The target is a dinitrogenase iron-molybdenum cofactor biosynthesis domain-containing protein from Methanocella, possibly just one domain of it.

Target sequence: MKIGVPIVAPNGMASEVNDHFGMSEYFAILDVEGDSVKGLEVIRDSPSLKEHKTPAQLLAEHGVEVVLAGGIGPHMIEELLDRGIKIFRGAAGTVEQAFEDYKAGMLSRAKSI

The site spans helices, a strand and loops. The binder is an antibody Fv.

Starting heavy (VH) and light (VL) chains: VH: EVQLQESGPSLVKPSQTLSLTCSVTGDSSTESLSSWIRKFPGNKLEYMGYIYYLDITDYHPSLKSRISITRDTSKNQYYLQLNSVTTEDTATYYCARSALKYWGQGTSVTVSS VL: DIVLTQSPATLSVTPGDSVSLSCRASQSVSGKLHWYQQKSHESPRLLIKYADMLHSGIPSRFSGSGSGTDFTLSINSVETEDFGMYFCQQNGSVPDTFGGGTKLEIK

Numbering runs sequentially along each chain. Binder residues are marked heavy or light, and all others are the target's. Every structure and every effect on binding here comes from computation, not experiment. Each candidate is built on, and compared with, the reference: the best design so far.

## Candidate 1

May we ask whether heavy S32W, heavy L33K and light K32T are bad news for binding? Yes, very bad, the prediction says. In the reference, heavy Ser32 and Leu33 hydrogen-bond to the Ile113 backbone, Leu33 rests on Pro74, and light Lys32 forms a salt bridge with Glu79. The candidate cannot be placed reliably. Added bulk, a charge against nonpolar surface or the removal of that bridge could each be responsible.

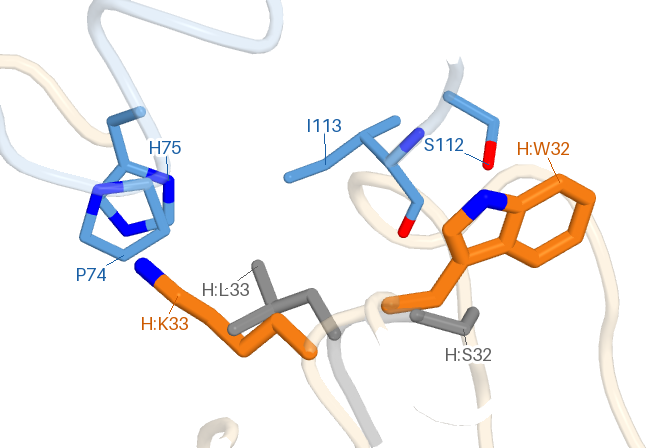
Heavy L33K and S32W are overlaid on the reference pose near Pro74, His75 and Ile113, with old side chains gray, new ones orange and target residues blue. In every panel, a dashed line is a polar contact in that particular model; the text follows the consensus of the predictions, so the two can differ.

## Candidate 2

Do heavy S98I, light S30H and light K32A enhance affinity over the reference? No, predicted affinity is greatly diminished. The two serines only graze the target, but light Lys32 engages Thr54, His75 and Glu79. None of the new residues keeps a steady contact, and the binder shifts, losing light Lys49's salt bridge to Glu78. Removing the well-connected light Lys32 is a plausible cause.

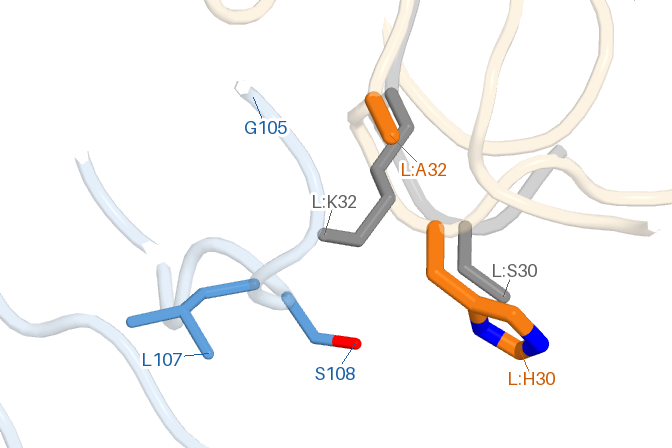
Light S30H and K32A appear near Gly105, Leu107 and Ser108, with the old binder overlaid on the new pose.

## Candidate 3

Do heavy S98W and light M53K improve recognition of the target? No, modelled recognition worsens sharply, and no dependable pose emerges. Tryptophan may not fit where heavy Ser98 brushes Ile113. Light Met53 lies against Arg83, where a lysine could be repelled.

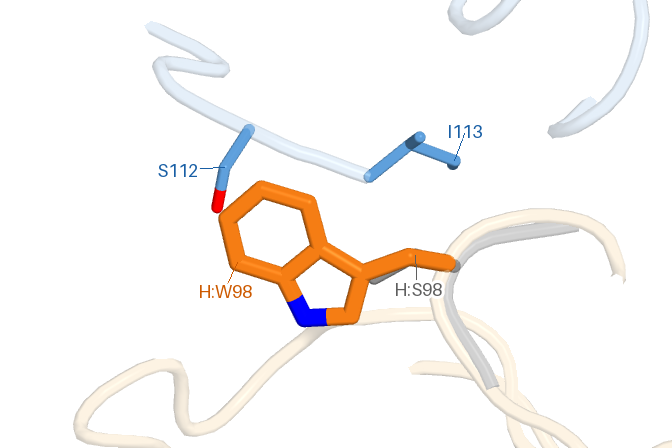
Heavy S98W is superimposed on the reference pose beside Ser112 and Ile113.

## Candidate 4

Frankly, are heavy L33M and light N91Y bad news? No, good news: predicted binding rises. Heavy Met33 keeps Pro74 and trades Ile113 for His75, while heavy Val2 and Asp27 pick up Ile113. Light Tyr91 meets His75 as the asparagine did, but with a broad ring. Flexible methionine and flat tyrosine may together cover this patch better. Both carry forward in the new reference.

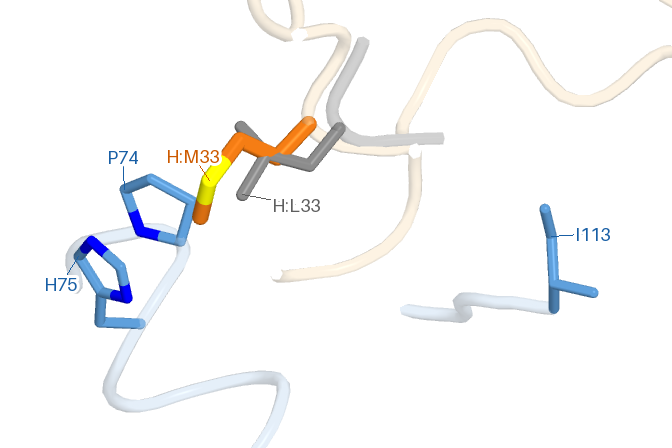
Heavy L33M is shown with Pro74, His75 and Ile113.

## Candidate 5

Might heavy E31D, heavy S98Q and light Y91F be bad news for binding? Yes, the candidate is predicted to bind less well. Heavy Asp31 preserves the Arg89 salt bridge, and light Phe91 stays on His75. Heavy Gln98 exchanges serine's hydrogen bond to Ser112 for contact with Ile113, which heavy Val2, Ser32 and Tyr102 all leave. That rearrangement may be the cost.

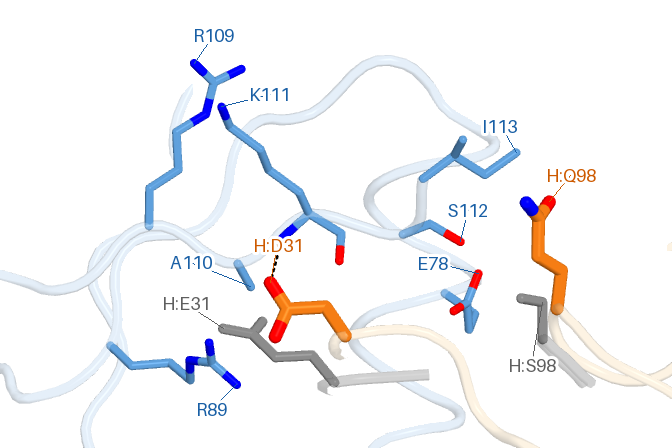
Heavy E31D and S98Q are drawn with Arg89, Lys111, Ser112 and Ile113.

## Candidate 6

Does the candidate with light Y50S and Y91R show enhanced affinity? No, computed affinity falls steeply, and its placement is uncertain. Light Tyr50 lies across Glu79 and Asp82, hydrogen-bonding to Asp82 and the backbone of Glu78 and Glu79. Serine is probably too short to do all this, and arginine may suit His75 less than a ring does.

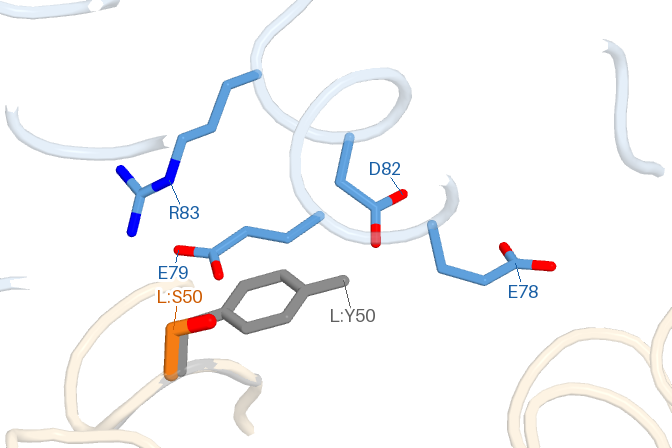
Light Y50S is overlaid on the reference pose beside Glu78, Glu79 and Asp82.

## Candidate 7

Do heavy A99Y and light K49H confer improved recognition? No, predicted recognition is far poorer, with no trustworthy pose. Heavy Ala99 sits against Glu78, perhaps leaving no room for a ring. Light Lys49, in the framework, pairs with Asp82, and a shorter, mostly neutral histidine is unlikely to replace that salt bridge.

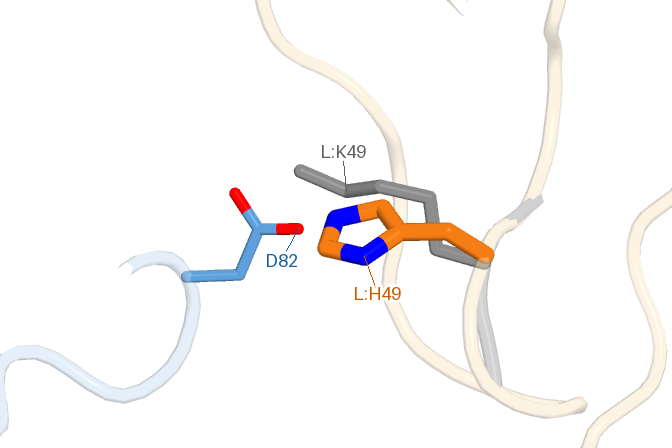
Light K49H is superimposed on the reference pose next to Asp82.

## Candidate 8

Put plainly, are heavy S32V, heavy I56E and light V94N bad news? No, modelled binding improves. Heavy Ser32 touches Ile113, while valine reaches Ser112 as well, and heavy Ser98 gains a hydrogen bond to Glu78. The other two positions have no lasting target contact before or after. A small nonpolar group beside Ile113 is thus the likeliest help, though it is not tested alone. All three replacements join the reference.

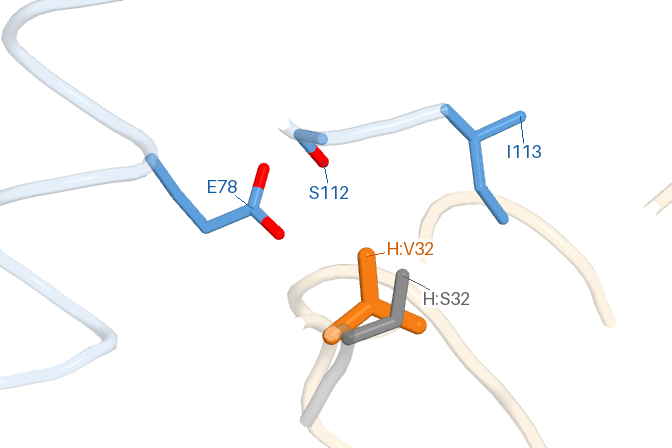
Heavy S32V is shown with Glu78, Ser112 and Ile113.

## Candidate 9

Could heavy Y52S and light S30I be bad news for binding? Yes, predicted binding weakens. Heavy Tyr52 rests on Pro74 and hydrogen-bonds to Arg89, whereas serine only skims Pro74. Light Ile30 gives up serine's hydrogen bond to the Lys50 backbone but lies along Glu51, His52 and Lys53. Losing the tyrosine may outweigh that new packing.

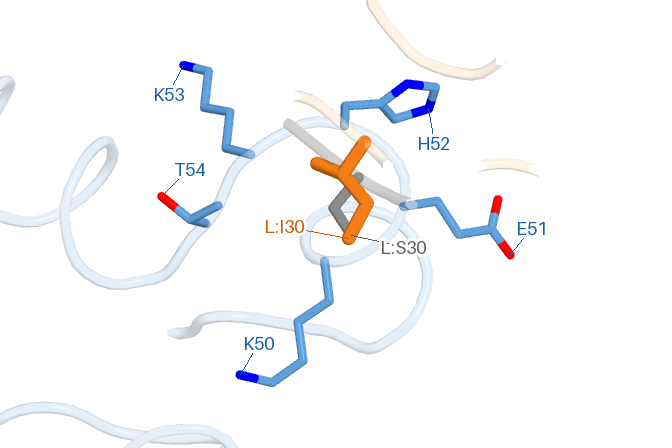
Light S30I is drawn beside the target stretch from Lys50 to Thr54.

## Candidate 10

Do heavy V32F, heavy S98M and light Y50T enhance affinity? No, expected affinity is much diminished, and the model finds no convincing pose. Both heavy replacements add bulk near Ser112 and Ile113, and methionine cannot reproduce heavy Ser98's hydrogen bonds to Glu78 and Ser112. Threonine probably cannot match light Tyr50's reach across Glu79 and Asp82.

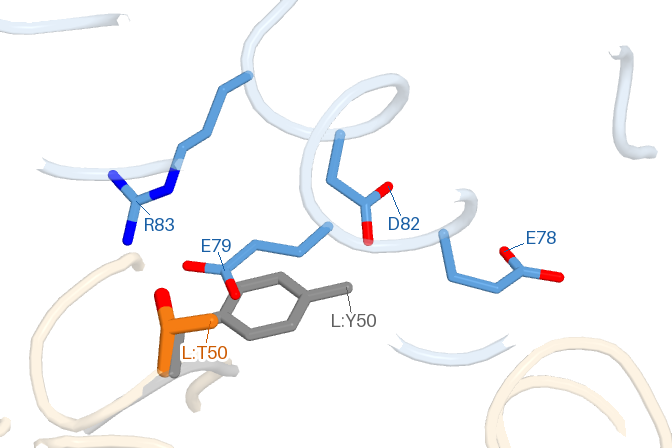
Light Y50T is overlaid on the reference pose near Glu78, Glu79 and Asp82.

## Candidate 11

Do heavy E31D, heavy Y53D and light S30V improve recognition? Yes, predicted recognition improves. Heavy Asp31 keeps the salt bridge to Arg89, and heavy Asp53 adds another where tyrosine only leaned on it. Light Val30 trades the Lys50 backbone hydrogen bond for packing on Glu51, His52 and Lys53. Candidates 5 and 9 share E31D or similar packing yet fare worse, so the second acid may matter most. All three enter the reference.

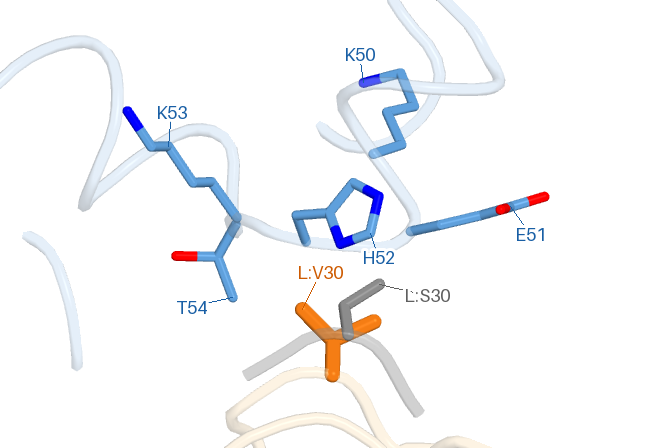
Light S30V is shown with Lys50, Glu51, His52 and Lys53.

## Candidate 12

Honestly, are heavy D27S, S29P and Y52H bad news? Yes, computed binding suffers. Heavy Ser27 loses aspartate's contact with Ile113, although heavy Pro29 settles against that residue. Heavy His52 keeps Pro74 but not tyrosine's hydrogen bond to Arg89, and heavy Tyr102 loses its bond to the Ile113 backbone. As in candidate 9, the reach of heavy Tyr52 seems useful.

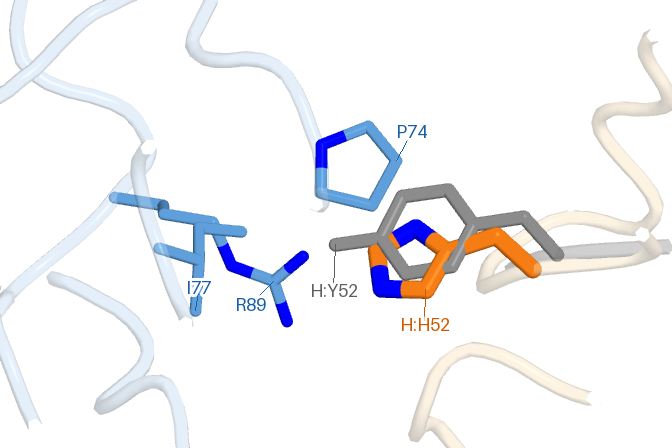
Heavy Y52H is drawn with Pro74, Ile77 and Arg89.

## Candidate 13

May we ask whether heavy D31E and M33I are bad news? Yes, predicted binding drops. Heavy Glu31 still pairs with Arg89, and heavy Ile33 still touches Pro74 and His75, so their own contacts do not explain it. Heavy Tyr50 leaves Pro74, perhaps because branched isoleucine fits differently from methionine.

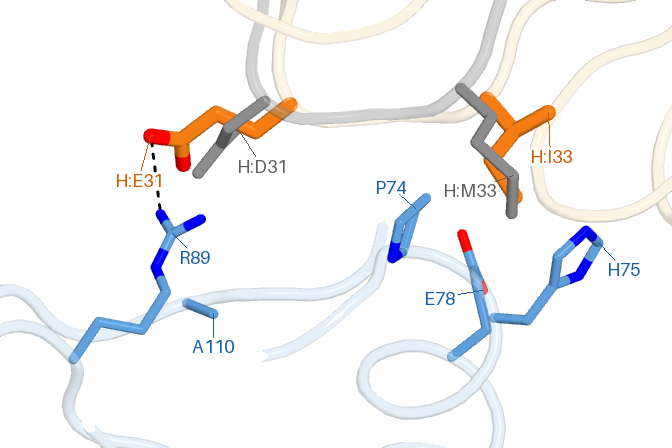
Heavy M33I and D31E appear with Pro74, His75 and Arg89.

## Candidate 14

Do heavy Y102L and light Y91L enhance affinity over the reference? No, modelled affinity is far lower. Heavy Tyr102 packs against Ile113 and hydrogen-bonds to its backbone, while leucine hardly reaches it. Light Leu91 stays on His75, but without a flat ring. Heavy Asp27 also leaves Ile113, and light Tyr50 loses its bond to the Glu78 backbone, suggesting a wider loosening.

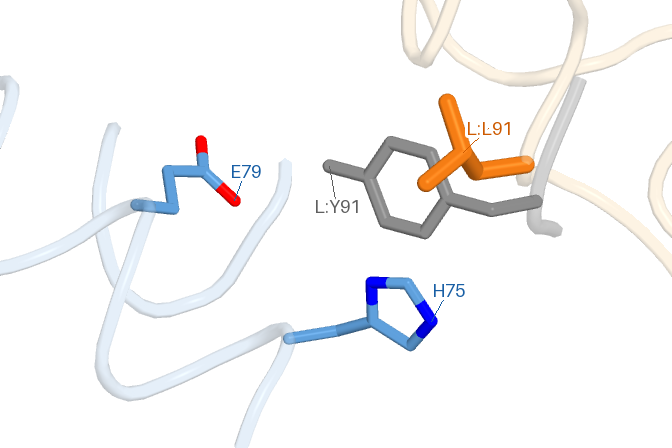
Light Y91L is shown with His75 and Glu79.

## Candidate 15

Do heavy S29R, light Y50F and light Y91F confer improved recognition? No, predicted recognition worsens greatly. Heavy Arg29 grazes Ser112 instead of Ile113, and light Phe91 remains on His75. Light Phe50 packs on Glu78 and Glu79 but, lacking a hydroxyl, makes none of tyrosine's hydrogen bonds. Heavy Asp31's bridge to Arg89 also goes. The missing light Tyr50 hydroxyl is a likely contributor.

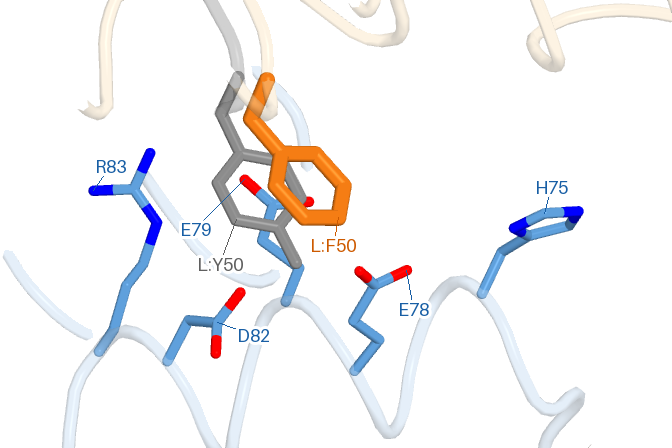
Light Y50F is drawn with Glu78, Glu79 and Asp82.

## What the target wants

Candidate 11 is the best overall, with a confidently modelled interface and far better predicted binding than the start. It carries heavy E31D, S32V, L33M, Y53D and I56E, and light S30V, N91Y and V94N.

Final sequences: VH: EVQLQESGPSLVKPSQTLSLTCSVTGDSSTDVMSSWIRKFPGNKLEYMGYIYDLDETDYHPSLKSRISITRDTSKNQYYLQLNSVTTEDTATYYCARSALKYWGQGTSVTVSS VL: DIVLTQSPATLSVTPGDSVSLSCRASQSVVGKLHWYQQKSHESPRLLIKYADMLHSGIPSRFSGSGSGTDFTLSINSVETEDFGMYFCQQYGSNPDTFGGGTKLEIK

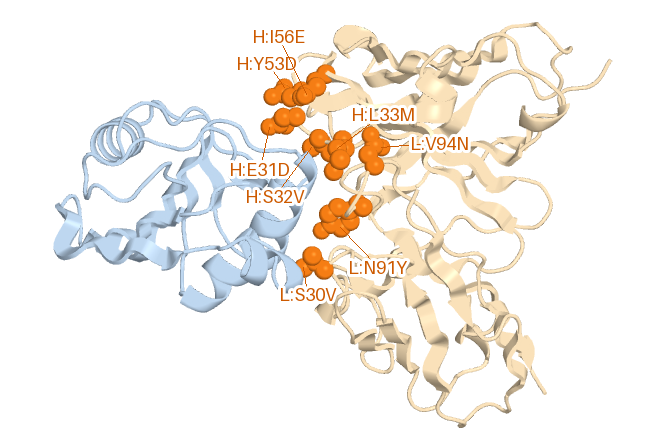
The final complex shows the target in pale blue, the binder in pale orange and side chains that differ from the start as orange spheres.

Because the replacements come in groups, individual preferences are inferred. The predictions favor complementary charges: aspartates at heavy 31 and 53 for Arg89, and lysines at heavy 101 and light 49 for the acidic patch of Glu78 and Asp82. Light Tyr50 supplies that patch with both a ring and a hydroxyl.

Pro74 and His75 appear to want nonpolar and aromatic cover from heavy Met33, Tyr50 and Tyr52 and light Tyr91. Ile113 suits compact heavy Val32 and Ser98 alongside heavy Tyr102, while light Val30 covers Glu51 to Lys53.

The predictions disfavor candidates with bulky side chains at heavy 32, 98 or 99, a positive charge at light 53 facing Arg83, or the loss of light Lys32 or Lys49. They also favor keeping the tyrosines at heavy 52 and 102 and light 50 and 91.